Mutating a nanobody against a YcfA family protein

The target was a YcfA family protein from Bryobacterales, possibly a single domain of it.

Target sequence: MAIQIKVRDLVTFLTGHGWQLKNTEGGHHHYVHPAKPGKVTLVGERGDDIGGFLLNSILRQAGLTLKEFRAWLNR

Starting nanobody, numbered sequentially: QVQLQESGGGLVQPGGSLRLSCAASGSGGIINWMGWYRQAPGKQREQVATITLFDIAFYADSVKGRFTISRDNAKNTVYLQMNSLKPEDTAVYYCNAQYYGENFDFDDSWGQGTQVTVSS

Computed backbone of the complex, before any changes:
């Protein structure tokens, strides 16, 4: 089953897990974590939908799982 | 717009304790991140402790083990329990709340600051 969610919900989930927006460049929104190396980059606007491979890829980069995200969405 | 009201600062002897409170009021959407920053004379403002919607806390190395941040969602209030205070903790402490707008713009609010002075 393909899940389609709003980018704003993904942002809330990431920031709840400690990812903080560092900067935005040309529609690319770069997040960093105080205790983790690297960046997570979101593209698009908060009202956009995201799903599929891209959603899972972003969650994996953040060290999070689609299962955790779905559980939070259904809370 | 969200307003932040700090309280709990004051003068305390080394080794003492203080508890800071920061109450958020008004309308500003979901607060993604709240925390405390401090600024001593002649120094840049630095992060002390922050807490997320999911109660995940981050601390400056200089306060780990001595300070504890917590929050009460029902009251839109964040607390900083400051134990084992040292003269180097002397600073104005600022509450900060962060929100995301529709276009990924950060909006944040800052309190007016509360003075913490640790002196014998």

All structures here, and every gain, loss or tie in binding, were computed rather than measured.

The predicted affinity of the G101→Y mutant came out behind that of the parent, meaning the best design so far, here the starting nanobody. Glycine 101, in the binder's CDR3 loop, had made a backbone hydrogen bond to target R46. With tyrosine the complex could not be modelled reliably, so poor accommodation of the large ring is only a guess.

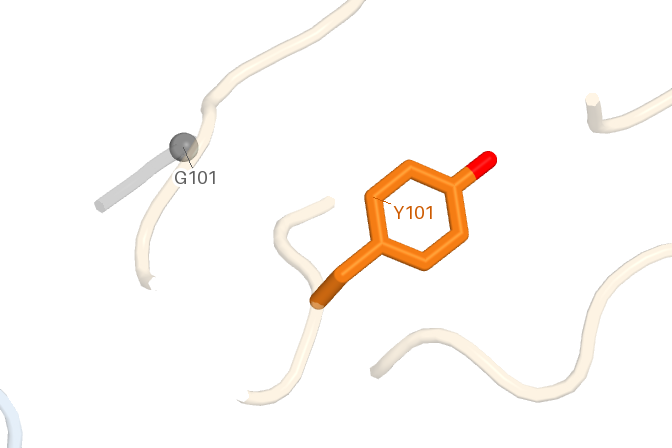
G101→Y is laid onto the parent's pose, old side chain gray and new orange, with no target residue (blue in these close-ups) near enough to draw. Dashes in these pictures mark polar contacts in a single prediction; the text counts only contacts that most of the models share.

Y99→W, also in CDR3, was a predicted improvement and gave the new parent. Neither ring kept a steady contact with the target, so the interface offered no direct explanation. The larger tryptophan may have helped support the loop.

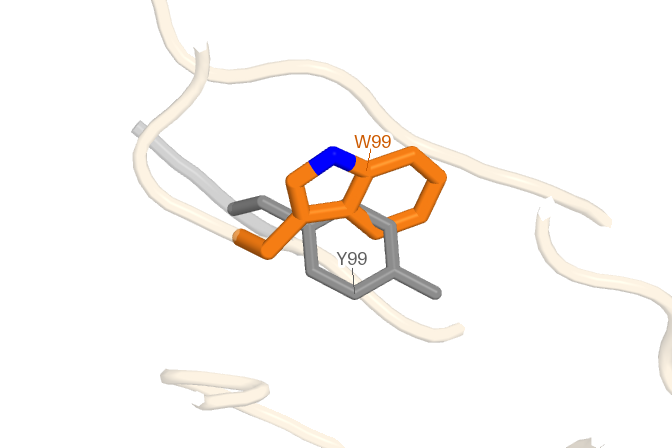
Y99→W is shown with no target residue near enough to draw.

N32→Q, in CDR1, seemed to diminish predicted affinity. Asparagine had hydrogen-bonded to T15 on a target helix, and the longer glutamine bonded to both T12 and T15. The binder shifted, bringing its F104 against target R8 and its F106 against target R46. The added contacts may not have made up for that displacement, and N32 stayed.

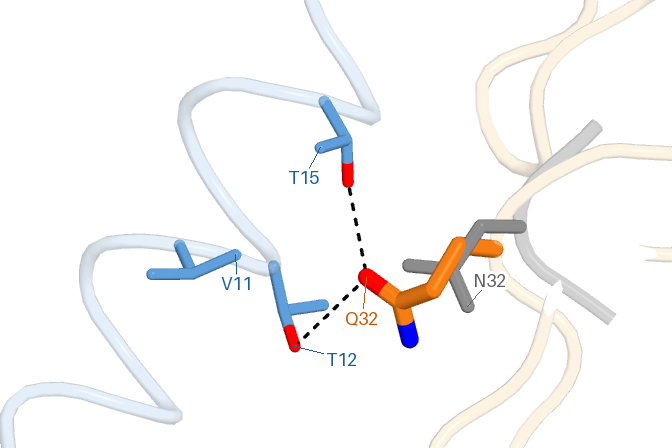
N32→Q is shown with target V11, T12 and T15.

The D105→R mutant was predicted to bind less strongly than the parent. Neither side chain at this CDR3 position touched the target consistently. Reversing the charge might have disturbed the loop or been unfavorable near the target's arginines, but no contact showed this.

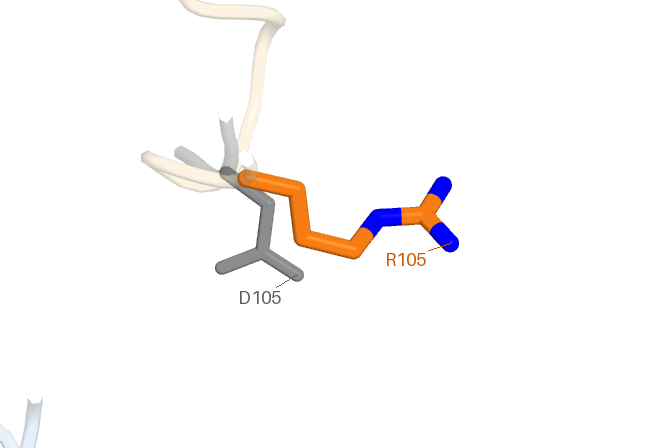
D105→R is shown with no target residue within drawing range.

Set against the parent, the predicted affinity of W33→S fell far behind. In the parent, this CDR1 tryptophan rested on target T15 and Q20, whereas the serine mutant yielded no dependable pose. A small hydroxyl side chain probably could not replace the broad ring spanning the target's helix and neighboring strand.

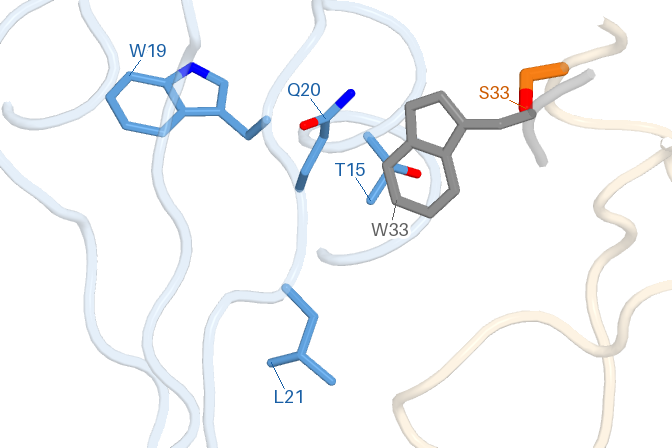
W33→S is shown with target T15, W19, Q20 and L21.

G101→Q was a predicted step back from the parent. The glycine by now only grazed target R46, and glutamine made a backbone hydrogen bond to it. Recovering that bond evidently was not enough, and the contacts left the loss unexplained.

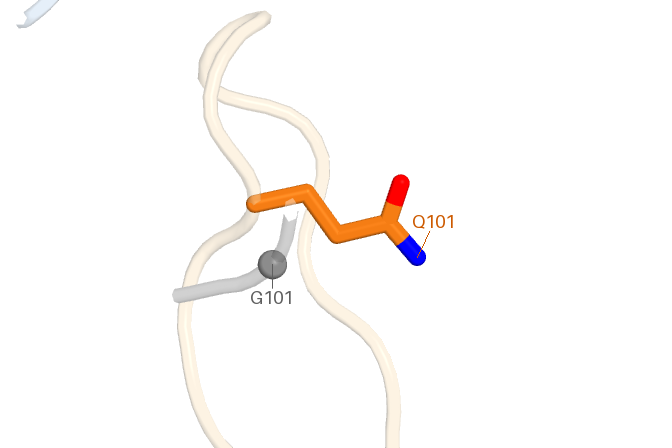
G101→Q is shown with no target residue close enough to include.

Y100→P appeared to weaken binding in the model. This CDR3 tyrosine now lay against target R8, V11 and R46, while proline merely brushed T12. An aromatic ring can cover both a valine and the long stems of arginines. Proline lacks that reach and also restricts the backbone, and either could have contributed.

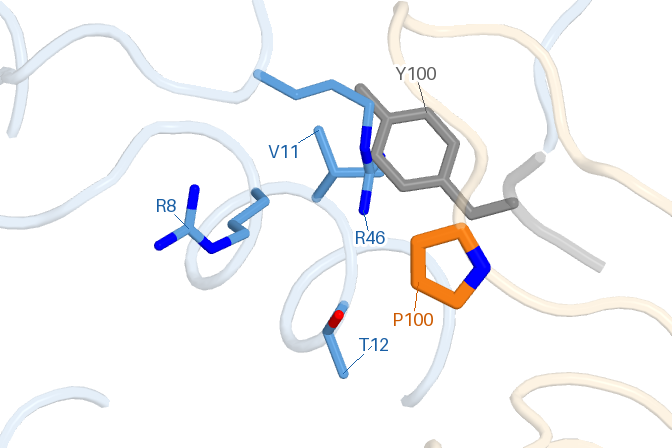
Y100→P is shown with target R8, V11, T12 and R46.

The T50→I mutant was expected to bind less tightly than the parent. Threonine at this CDR2 position had no lasting target contact, and isoleucine reached target Q20. Meanwhile, binder N32 lost its hydrogen bond to target T15, and binder I56 came away from target H17. The new contact apparently cost more than it supplied.

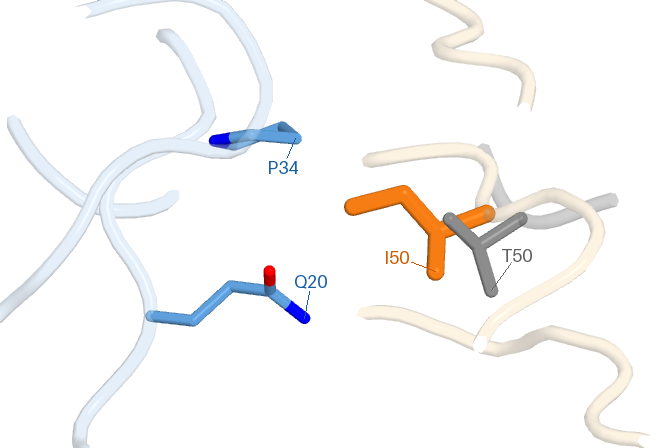
T50→I is shown with target Q20 and P34.

The computed affinity of F54→Y came out far below the parent's. The CDR2 phenylalanine had nestled among target F13, G16, H17 and W72, and with tyrosine no trustworthy pose emerged. The only addition was a hydroxyl, which suggests that this largely aromatic pocket had no room or no hydrogen-bonding partner for it.

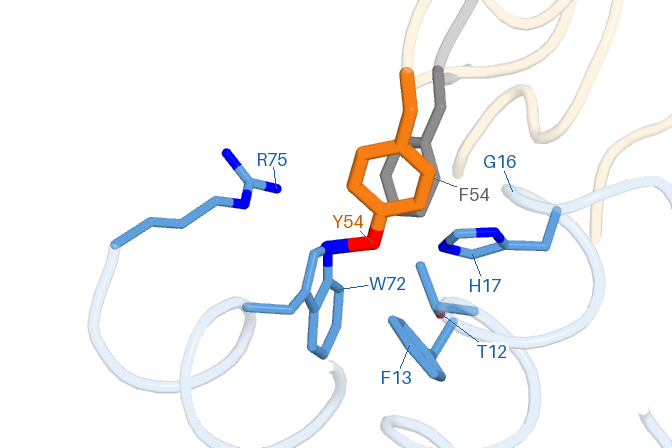
F54→Y is shown with target T12, F13, G16, H17, W72 and R75.

W33→F was a computed advance on the parent and was carried forward alongside W99. Phenylalanine lay against target T15 and Q20, just as tryptophan had, so the contacts did not reveal the source of the gain. Together with the serine result, it suggested that the site suited an aromatic ring, with the smaller one fitting more comfortably.

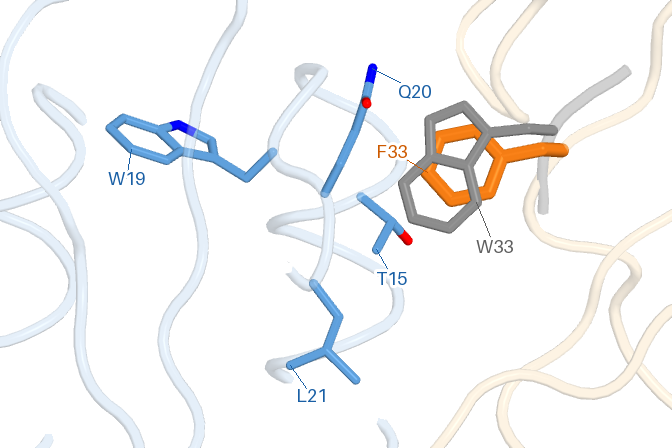
W33→F is shown with target T15, W19, Q20 and L21.

Y100→W seemed to reduce modelled affinity. Tyrosine had touched target R8, V11 and R46, with a backbone hydrogen bond to R46. Tryptophan kept those neighbors and extended to V7 and E45, but lost the bond. Broader coverage may have come at the expense of backbone placement.

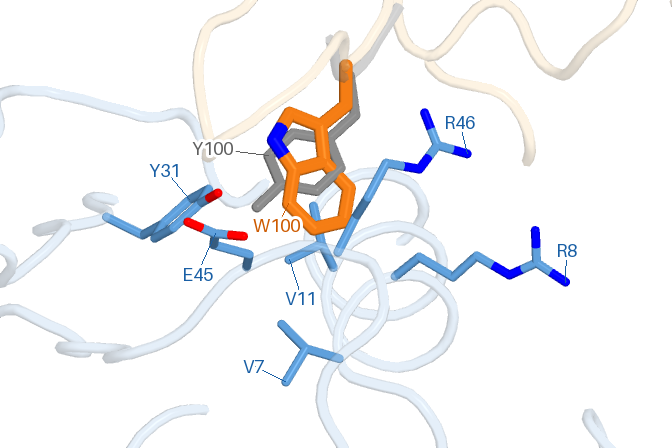
Y100→W is shown with target V7, R8, V11, Y31, E45 and R46.

The G101→D mutant was predicted to bind far more weakly than the parent. Aspartate turned glycine's glancing contact with target R46 into a backbone hydrogen bond, but formed no salt bridge. Binder Y100 moved from target R8 and R46 to T15 and L21, while binder F104 gained target V11 and binder F106 lost target T15. This rearrangement of CDR3 may have accounted for the drop.

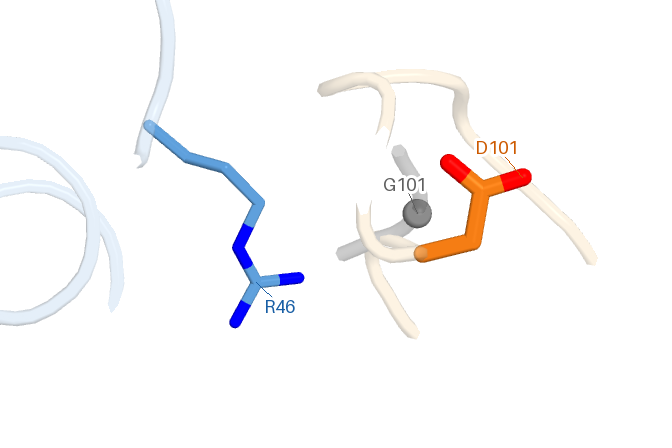
G101→D is shown with target R46.

The predicted affinity of G101→T came out ahead, and this mutant, retaining F33 and W99, became the parent. Where glycine had skimmed target R46, threonine made a backbone hydrogen bond to target R8. Binder Y100 also gained a backbone bond to R8 and left R46. Since tyrosine, glutamine and aspartate had all fared worse than glycine, threonine's short, branched shape may have been what settled the loop against the helix.

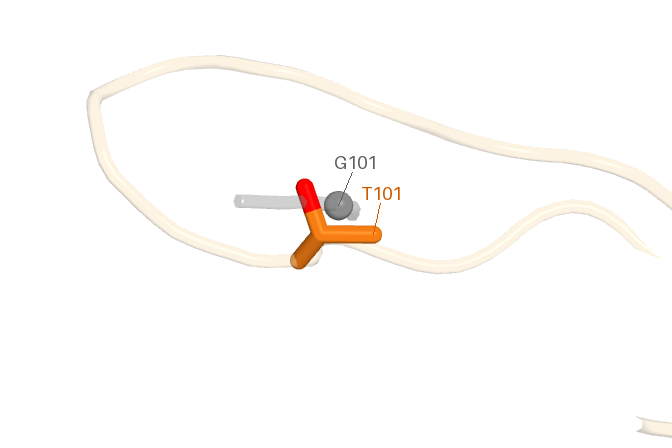
G101→T is shown with no target residue near enough to draw.

Y100→W, repeated on this parent, was a large predicted regression. Tyrosine had covered target V7, R8 and V11, whereas tryptophan covered R8, V11 and R46. The backbone bonds from binder positions 100 and 101 to R8 both disappeared. Binder E102 gained target R46, but binder I30 and F106 lost target T12 and V11, respectively. The bulkier ring probably pulled the loop from its seat on the helix.

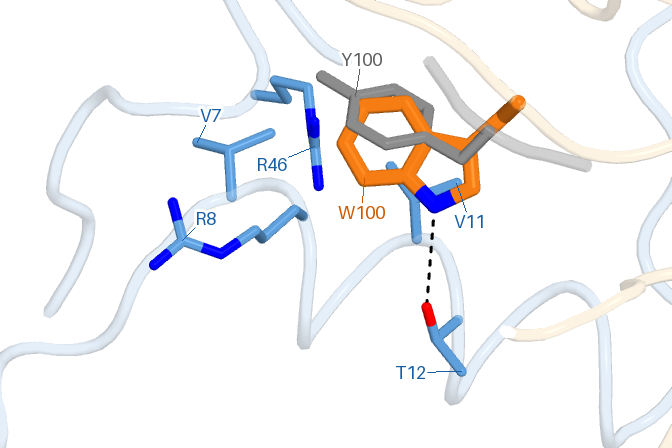
Y100→W is shown with target V7, R8, V11, T12 and R46.

Y100→N appeared to cut predicted affinity sharply. Asparagine gave up tyrosine's close fit to target V7, R8 and V11, making only faint contact with V11, T12 and R46. Both backbone bonds to R8 were again lost. Binder F104 picked up target V11 and R46, while binder F106 left V11 and T15. With smaller and larger replacements all behind, tyrosine seemed the best match among those tried.

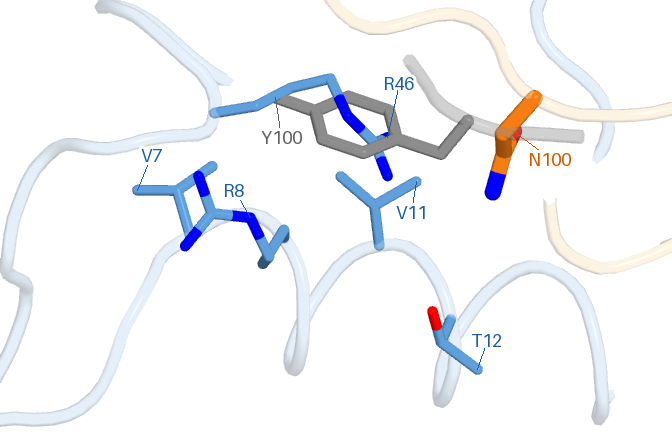
Y100→N is shown with target V7, R8, V11, T12 and R46.

The L53→S mutant was modelled as binding much less strongly than the parent. This CDR2 leucine had only lightly touched target T12 and G16, and serine retained just a trace of contact with G16. Over in CDR3, Y100 and T101 lost their backbone bonds to target R8, and F104 gained target R46. Leucine may therefore have helped position the binder despite its sparse contacts.

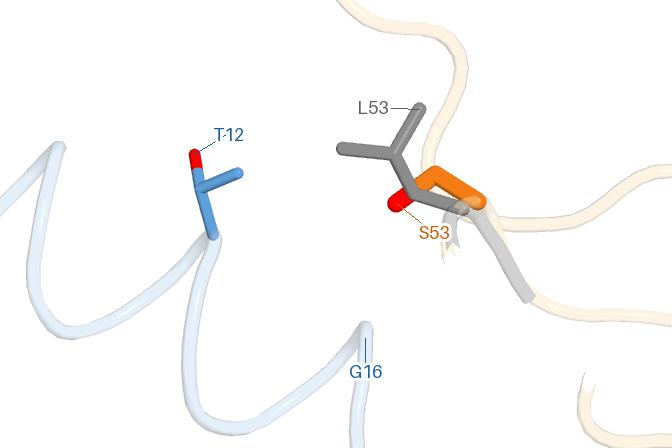
L53→S is shown with target T12 and G16.

For L53→Q, computed affinity likewise came out far behind the parent's. Glutamine added T15 to leucine's light contacts with target T12 and G16, but the binder shifted. Its I30 left target T12, and its Y100 abandoned R8 to lie against T15 and L21, hydrogen-bonding to the L21 backbone. Both a short and a long polar replacement had done badly, suggesting that leucine's nonpolar bulk mattered.

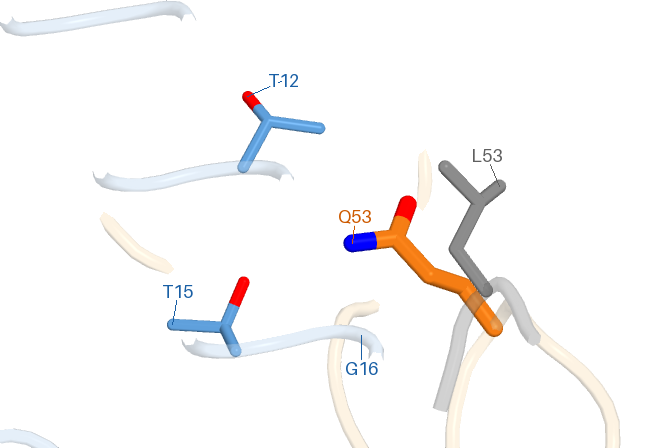
L53→Q is shown with target T12, T15 and G16.

The best design overall carried W33→F, Y99→W and G101→T. It was predicted to bind far better than the starting nanobody, and its interface was modelled with confidence.

Final sequence: QVQLQESGGGLVQPGGSLRLSCAASGSGGIINFMGWYRQAPGKQREQVATITLFDIAFYADSVKGRFTISRDNAKNTVYLQMNSLKPEDTAVYYCNAQWYTENFDFDDSWGQGTQVTVSS

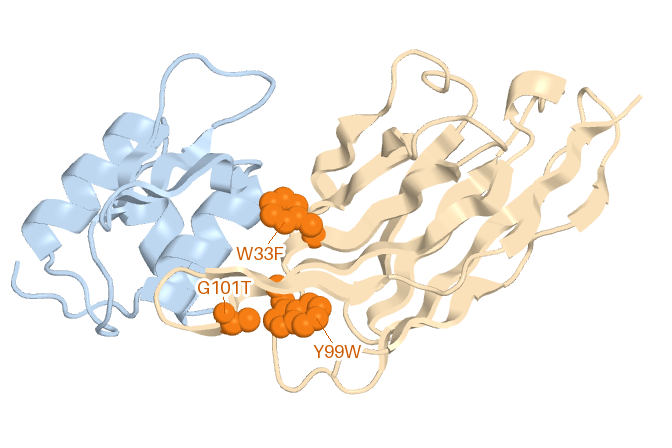
The final complex is shown with the target pale blue, the binder pale orange and the side chains changed from the start as orange spheres.

For this target, the predictions favored aromatic side chains of well-matched size along and beside the helix running from V7 to H17. On the binder, that meant phenylalanine at 33 against target T15 and Q20, phenylalanine at 54 among F13, G16, H17 and W72, and tyrosine at 100 over V7, R8 and V11. They also favored threonine at 101, with backbone bonds from 100 and 101 to target R8, asparagine at 32 bonding to T15, nonpolar leucine at 53 and, for unclear reasons, tryptophan at 99. Binder F104, against target V7, H29 and L42 through E45, and F106, against V11, T15, L21 and Y31, also carried the interface but were never mutated.

The predictions disfavored serine at 33, a ring hydroxyl at 54, polar residues at 53, every replacement tried at 100, and large or acidic side chains at 101. Glutamine at 32, isoleucine at 50 and arginine at 105 also scored as losses. Extra contacts alone were a poor guide, especially when they displaced those already holding the binder on the helix.